This site asks a binder to cover exposed nonpolar groups and loop backbone while accommodating the many acidic side chains around them. The target is a response regulator receiver domain-containing protein from Chitinophaga, and the starting design is a 78-residue helical minibinder.

Target sequence: MQEGPIWIVTEDREDHELIQEILNELDFKTELVLFTKSEDLLACLDQAKEAPFIIISDANLPGMNGFELREQLLSTPNKKFHSVPFIFWSVTPSEVQVQRAYELKAHGFFIKEATYEEWRDSLLIIIRYWQKSKTPSKKDQPSAPQL

Starting binder: MIVEALLKLFKKASPEEQIYLYEIIRALFEIMREEVREAGGGNEEEEEEVEEFFSTIFSALRRIIYRSWRERKRREQQ

Predicted structure:
């Protein structure tokens, strides 16, 4: 059984290269979809045929930040995205940010580690945990009767 | 510009020194974050300005560390 794709939002395009490099080293076969802006993720959500396996977002993003993104995802009428694990990342998370993330029902708040190996280990832990976790159904339920 | 000079000096450090300096800078930022919060009485605009400034600096420092560490790892795999 194949999990859905991993969606990651980070403005830093060099992080995109690093993340891809890490996932290749770990030999995960899961598809990776990278966004530089929260708005692009939301646009993709409207067109997606399947929910992502997990969403990982920087807390600090220009424009719509990660907290605002999480709010939008919680309010979307497409309920298949309500059960997708949502993880925040930050280089220097504050206590206030962590508390706000959990008030928004975050499934974790991780530090963006400084070294490749530490960051690789963090991604491995996150992905493995959710691969073994049982989550609510991600399938879109048919809505109101057909006319 | 001072940020550019800082980055040039940081690049000359060894990978171990870079990680050590990075942690010192992070500790100083934590102290400054707390001082801004206390002095401003919860002024979100001032706190956001500090977060943005240090987010930019940390992003640059992490890129330098990653590059240095990747070059070392590549050398060790010969």
């Amino acid at each position: 059984m194949q999990e859905g794709p991993i969606w990651i939002v980070t403005e830093d395009r060099e992080d995109h290269e690093l993340i891809q490099e890490i996932l290749n080293e770990l030999d995960f076969k899961t598809e990776l979809v990278l966004f530089t802006k929260s708005e692009d993720l939301l646009a993709c959500l409207d067109q997606a045929k399947e929910a992502p396996f997990i969403i990982i977002s920087d807390a600090n993003l220009p424009g719509m930040n990660g907290f605002e993104l999480r709010e939008q995802l919680l309010s979307t009428p497409n309920k298949k995205f309500h059960s997708v694990p949502f993880i925040f990342w930050s280089v220097t998370p504050s206590e206030v940010q962590v508390q706000r993330a959990y008030e928004l029902k975050a499934h974790g708040f991780f530090i963006k580690e400084a070294t490749y190996e530490e960051w690789r280990d963090s991604l491995l832990i996150i992905i493995r945990y959710w691969q073994k976790s049982k989550t609510p159904s991600k399938k879109d339920q048919p809505s109101a009767p057909q006319l | 510009m001072i940020v550019e000079a800082l980055l040039k000096l940081f690049k000359k450090a060894s990978p171990e020194e870079q990680i050590y300096l990075y942690e010192i800078i992070r500790a100083l930022f934590e102290i400054m974050r707390e001082e801004v919060r206390e002095a401003g009485g919860g002024n979100e605009e001032e706190e956001e300005e500090v977060e943005e400034f240090f987010s930019t600096i940390f992003s640059a420092l992490r890129r330098i560390i990653y590059r240095s560490w990747r070059e070392r790892k590549r050398r060790e795999q010969q």

All structures and rankings here are computed predictions, with no experiment behind them.

## Candidate 1: S55V and Y66F

With S55V and Y66F in helix 3, the binder ranks better than the start. Val55 rests against the target's Asn60, which serine only grazes. Phe66 gives up tyrosine's hydrogen bond to target Glu21, keeps Leu18 and Tyr116, and adds Ala114 and Thr115. Improved nonpolar packing is a plausible cause, though neither substitution is isolated. Both carry forward.

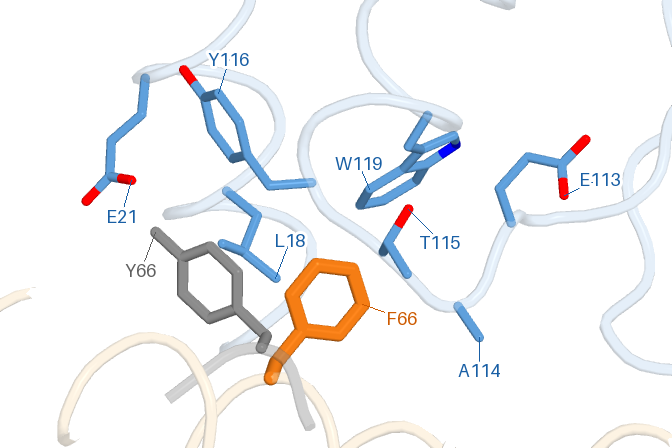
Y66F near target Leu18, Glu21 and Tyr116, with the old side chain gray, the new one orange and target residues blue. These views use one predicted model apiece and draw its polar contacts as dashes; only those that persist from model to model count as bonds in the text.

## Candidate 2: R62N

R62N, in helix 3, ranks far worse than the running best. Arg62 forms a salt bridge with the target's Asp15, hydrogen-bonds to the Glu113 backbone, and lies against Ala114, Trp119 and the like-charged Lys112. Asparagine, shorter and neutral, probably cannot replace this network, and no reliable binding arrangement is predicted.

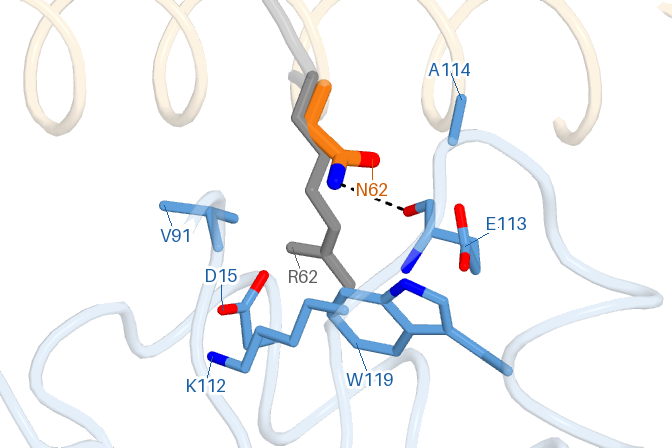
R62N beside target Asp15, Glu113 and Trp119.

## Candidate 3: R62D

Placing aspartate at the same position, R62D, ranks far worse. The modelled placement is too uncertain to assign contacts, but the substitution removes arginine's reach and would bring negative charge toward target Asp15.

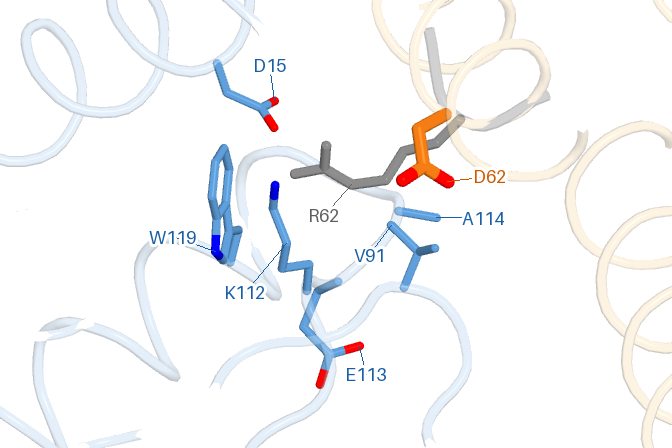
R62D laid onto the earlier design's pose, near target Asp15 and Lys112.

## Candidate 4: R62S and F66I

Together, R62S and F66I in helix 3 rank far worse, with no dependable docking. Serine is probably too short to reach target Asp15, and isoleucine lacks the flat ring that covers target Leu18 and Tyr116. Losing Arg62 could suffice, so the effect of F66I remains unknown.

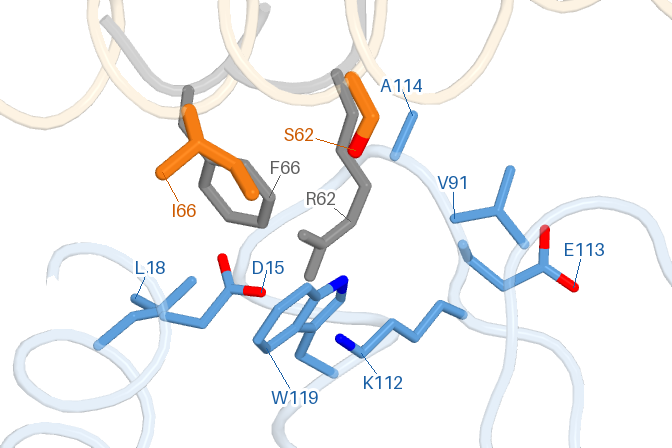
R62S and F66I among target Asp15, Leu18 and Ala114.

## Candidate 5: R62E

The R62E candidate ranks far worse, and its position on the target is unresolved. Glutamate offers more length than aspartate, but would still turn the attraction to target Asp15 into repulsion.

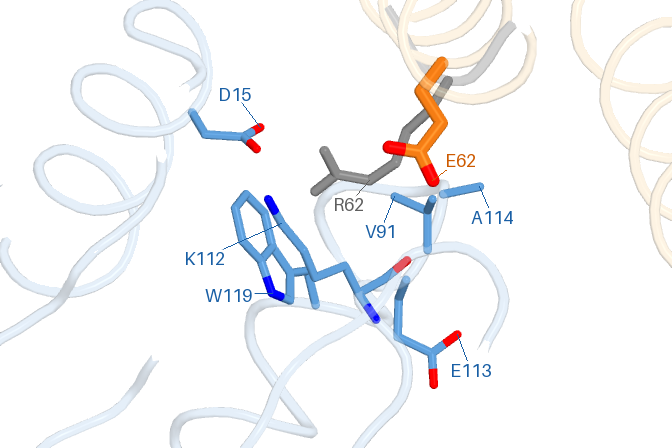
R62E superimposed on the earlier design's pose, near target Asp15 and Glu113.

## Candidate 6: R33S and R70M

Combining R33S in helix 2 with R70M in helix 3 ranks far worse and yields no trustworthy complex. In the running best, Arg33 hydrogen-bonds to target Thr92 and the Pro93 backbone, while Arg70 pairs with target Glu21 and contacts Leu18. Serine sacrifices reach and methionine sacrifices charge; either loss could be responsible.

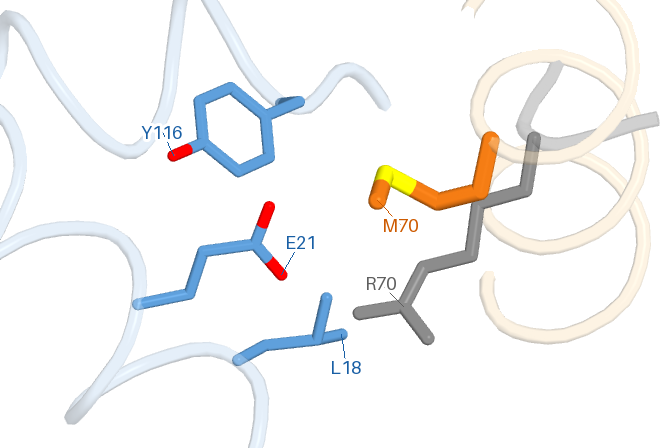
R70M near target Leu18, Glu21 and Tyr116.

## Candidate 7: S59A and R62K

The helix 3 pair S59A and R62K ranks worse. Lys62 forms salt bridges with target Asp12 and Asp15 and retains Trp119, but loses the Glu113 backbone bond and the packing with Lys112 and Ala114. Ala59, like serine, makes little contact. Positive charge alone seems insufficient to replace arginine's broad, hydrogen-bonding guanidinium group.

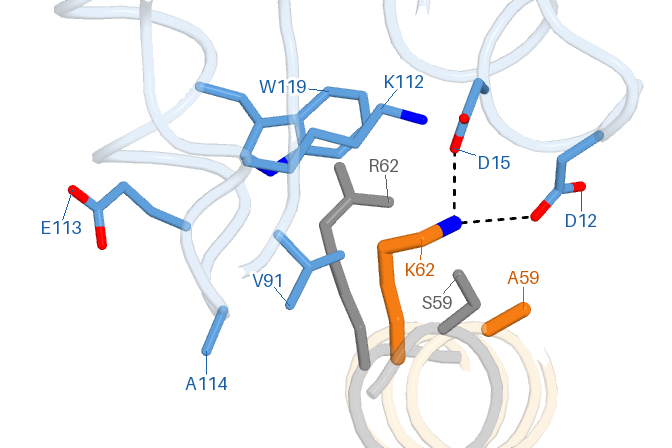
R62K and S59A beside target Asp12, Asp15 and Trp119.

## Candidate 8: E51R and F58Y

With E51R and F58Y, both in helix 3, the design ranks worse. Arg51 only skims target Ser94 and Gln97, while Tyr58 keeps phenylalanine's contacts with target Val91 and Thr92. Binder Arg26 and Arg33 lose backbone hydrogen bonds to that loop, suggesting that added bulk disturbs the fit.

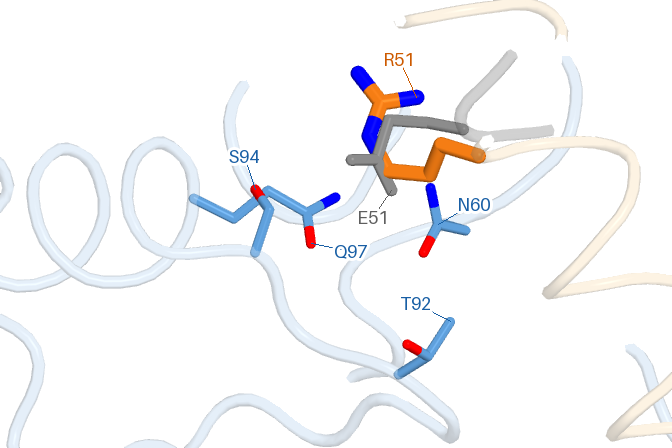
E51R near target Thr92, Ser94 and Gln97.

## Candidate 9: E51Q

E51Q alone ranks better and joins the running best. Where glutamate makes only glancing contact, Gln51 hydrogen-bonds to the target's Thr92 backbone and to Gln97, against which it also settles. The likely reason is that an amide can donate hydrogen bonds, whereas a carboxylate only accepts them.

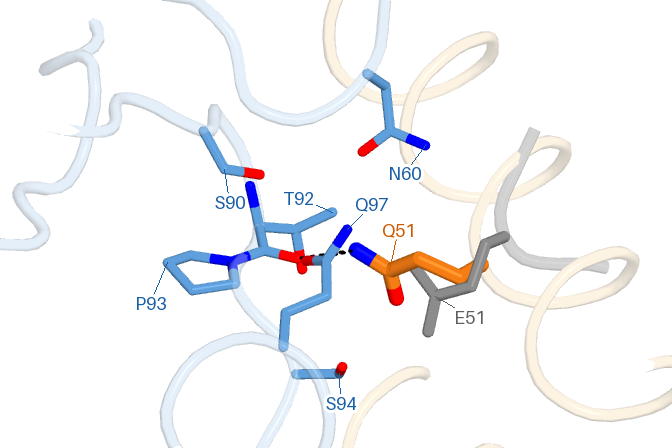
E51Q beside target Thr92, Pro93 and Gln97.

## Candidate 10: F58L and E71R

Adding F58L and E71R to helix 3 ranks better, and both are kept. Leu58 covers target Val91 and Thr92 as phenylalanine does, while binder position 71 has no lasting contact before or after. Binder Arg62 gains packing with target Glu113, but binder Arg26 loses its bond to the Val91 backbone. These contacts do not clearly explain the gain.

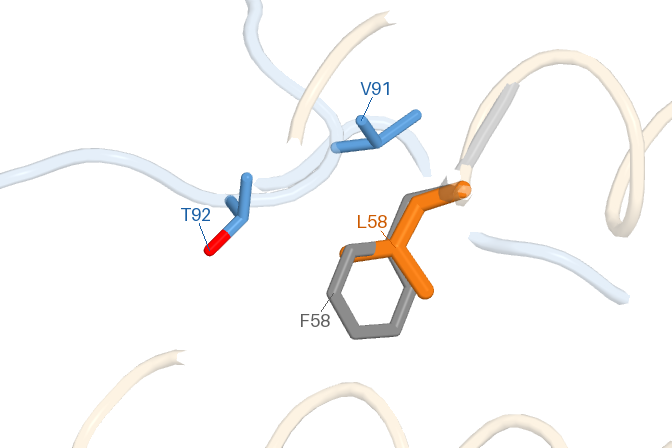
F58L next to target Val91 and Thr92.

## Candidate 11: S59N

S59N, in helix 3, ranks worse. Asn59 meets target Val91 more fully than serine does, yet binder Arg62 loses its hold on target Glu113, and binder Phe66 leaves target Tyr116. The larger side chain may gain local contact by displacing more valuable neighbours.

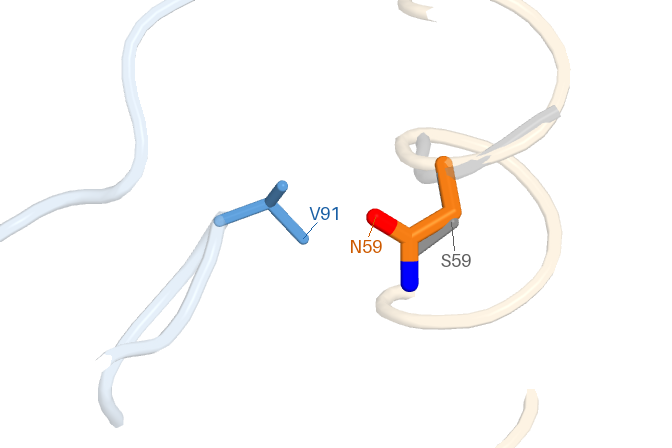
S59N beside target Val91.

## Candidate 12: R63E and I65V

The candidate carrying R63E and I65V in helix 3 ranks worse. Arg63's salt bridge to target Asp12 disappears, and Glu63 sits near the similarly charged target Glu14. Val65, a carbon smaller than isoleucine, scarcely reaches target Ala114. Repulsion and thinner packing may both contribute.

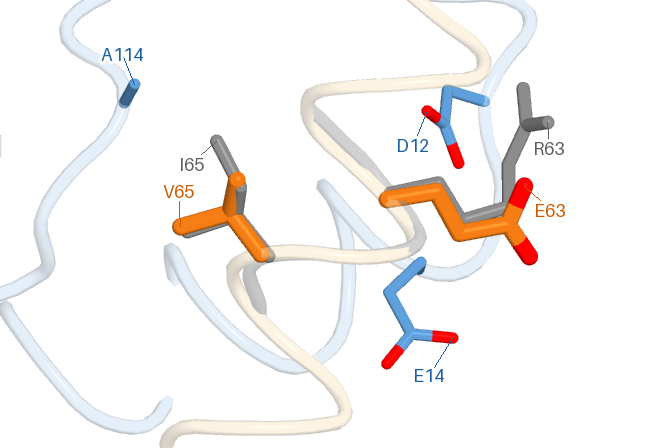
R63E and I65V with target Asp12, Glu14 and Ala114.

## Candidate 13: E23R and F54I

E23R in helix 2 and F54I in helix 3 leave the ranking essentially unchanged, and neither is kept. Arg23 makes a salt bridge to target Glu118 from a previously unengaged position, while Ile54, like phenylalanine, only brushes target Thr92. A peripheral charge pair may add little because water competes for both partners.

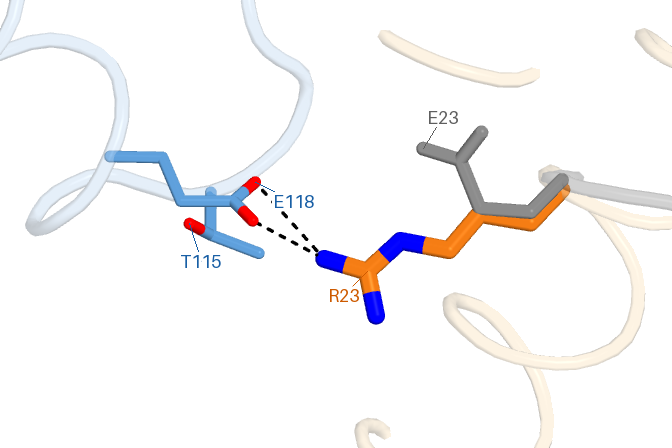
E23R near target Thr115 and Glu118.

## Candidate 14: R26K and R62L

Pairing R26K in helix 2 with R62L in helix 3 ranks worse. Lys26 trades packing against target Thr92 for a hydrogen bond to the Val91 backbone. Of Arg62's target partners, Leu62 retains only Ala114. Its inability to form polar bonds is the likelier cost.

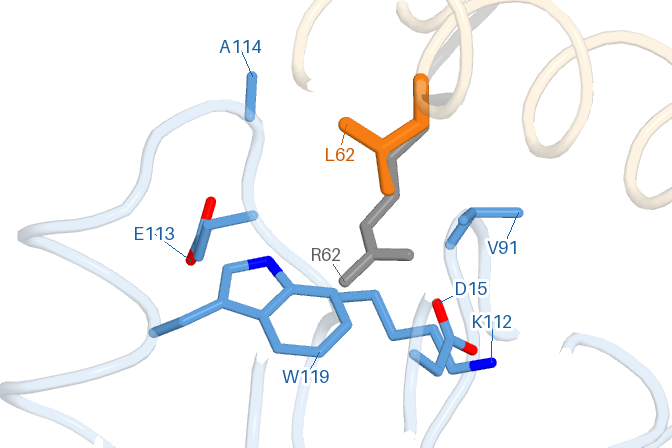
R62L among target Asp15, Ala114 and Trp119.

## Candidate 15: Y22Q and R70K

With Y22Q in helix 2 and R70K in helix 3, the binder ranks far worse. Gln22 largely loses tyrosine's contact with target Ala114. Lys70 stays against target Leu18 but switches its salt bridge from Glu21 to Glu17. Binder Arg33 also loses its bonds to target Thr92 and Pro93, suggesting a wider shift that either substitution could cause.

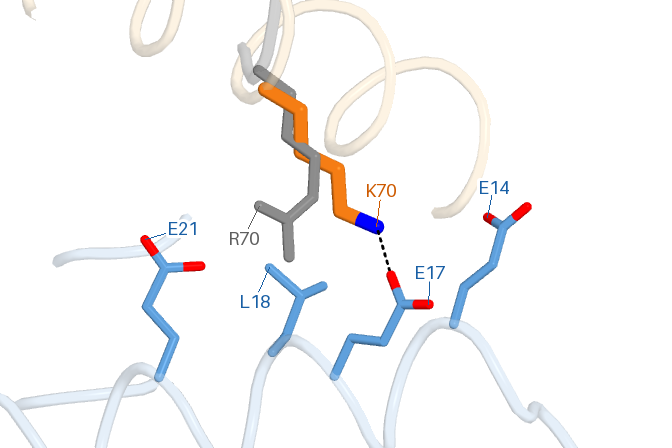
R70K near target Glu17, Leu18 and Glu21.

## Candidate 16: K8R and S59T

K8R in helix 1 with S59T in helix 3 ranks about level with the running best, which stays in place. Neither residue at binder position 8 engages the target steadily. Thr59 lightly brushes target Asp12 and Val91, adding little to serine's faint contact.

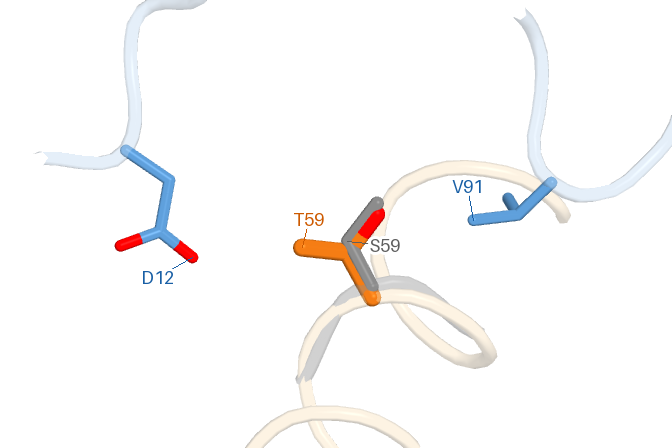
S59T beside target Asp12 and Val91.

## The resulting design

The overall best is candidate 10, which carries E51Q, S55V, F58L, Y66F and E71R. It ranks far better than the start, and its interface is predicted with confidence.

Final binder: MIVEALLKLFKKASPEEQIYLYEIIRALFEIMREEVREAGGGNEEEEEEVQEFFVTILSALRRIIFRSWRRRKRREQQ

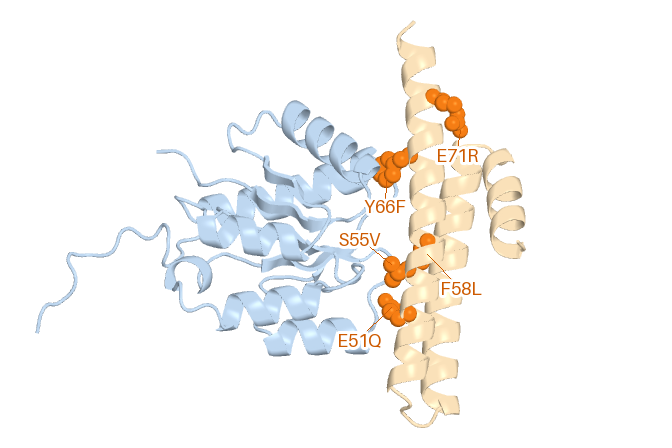
The final complex, with the target pale blue, the binder pale orange and side chains that differ from the start as orange spheres.

## What this target wants

The predictions most clearly favor arginine at binder position 62, where one side chain joins target Asp15, the Glu113 backbone and Trp119. They also favor glutamine at 51 for hydrogen bonds to target Thr92 and Gln97.

Evidence from paired substitutions supports nonpolar Val55 and Leu58 around target Val91, and Phe66 against target Leu18 and Tyr116. With the same caution, it supports keeping binder Tyr22 and Ile65 over target Ala114, and binder Arg33, Arg63 and Arg70 opposite target Thr92, Asp12 and Glu21, respectively.

The predictions disfavor every tested replacement of Arg62, acidic side chains facing the target's Asp12, Glu14 and Asp15, and asparagine at binder position 59, whose added contact comes with losses elsewhere.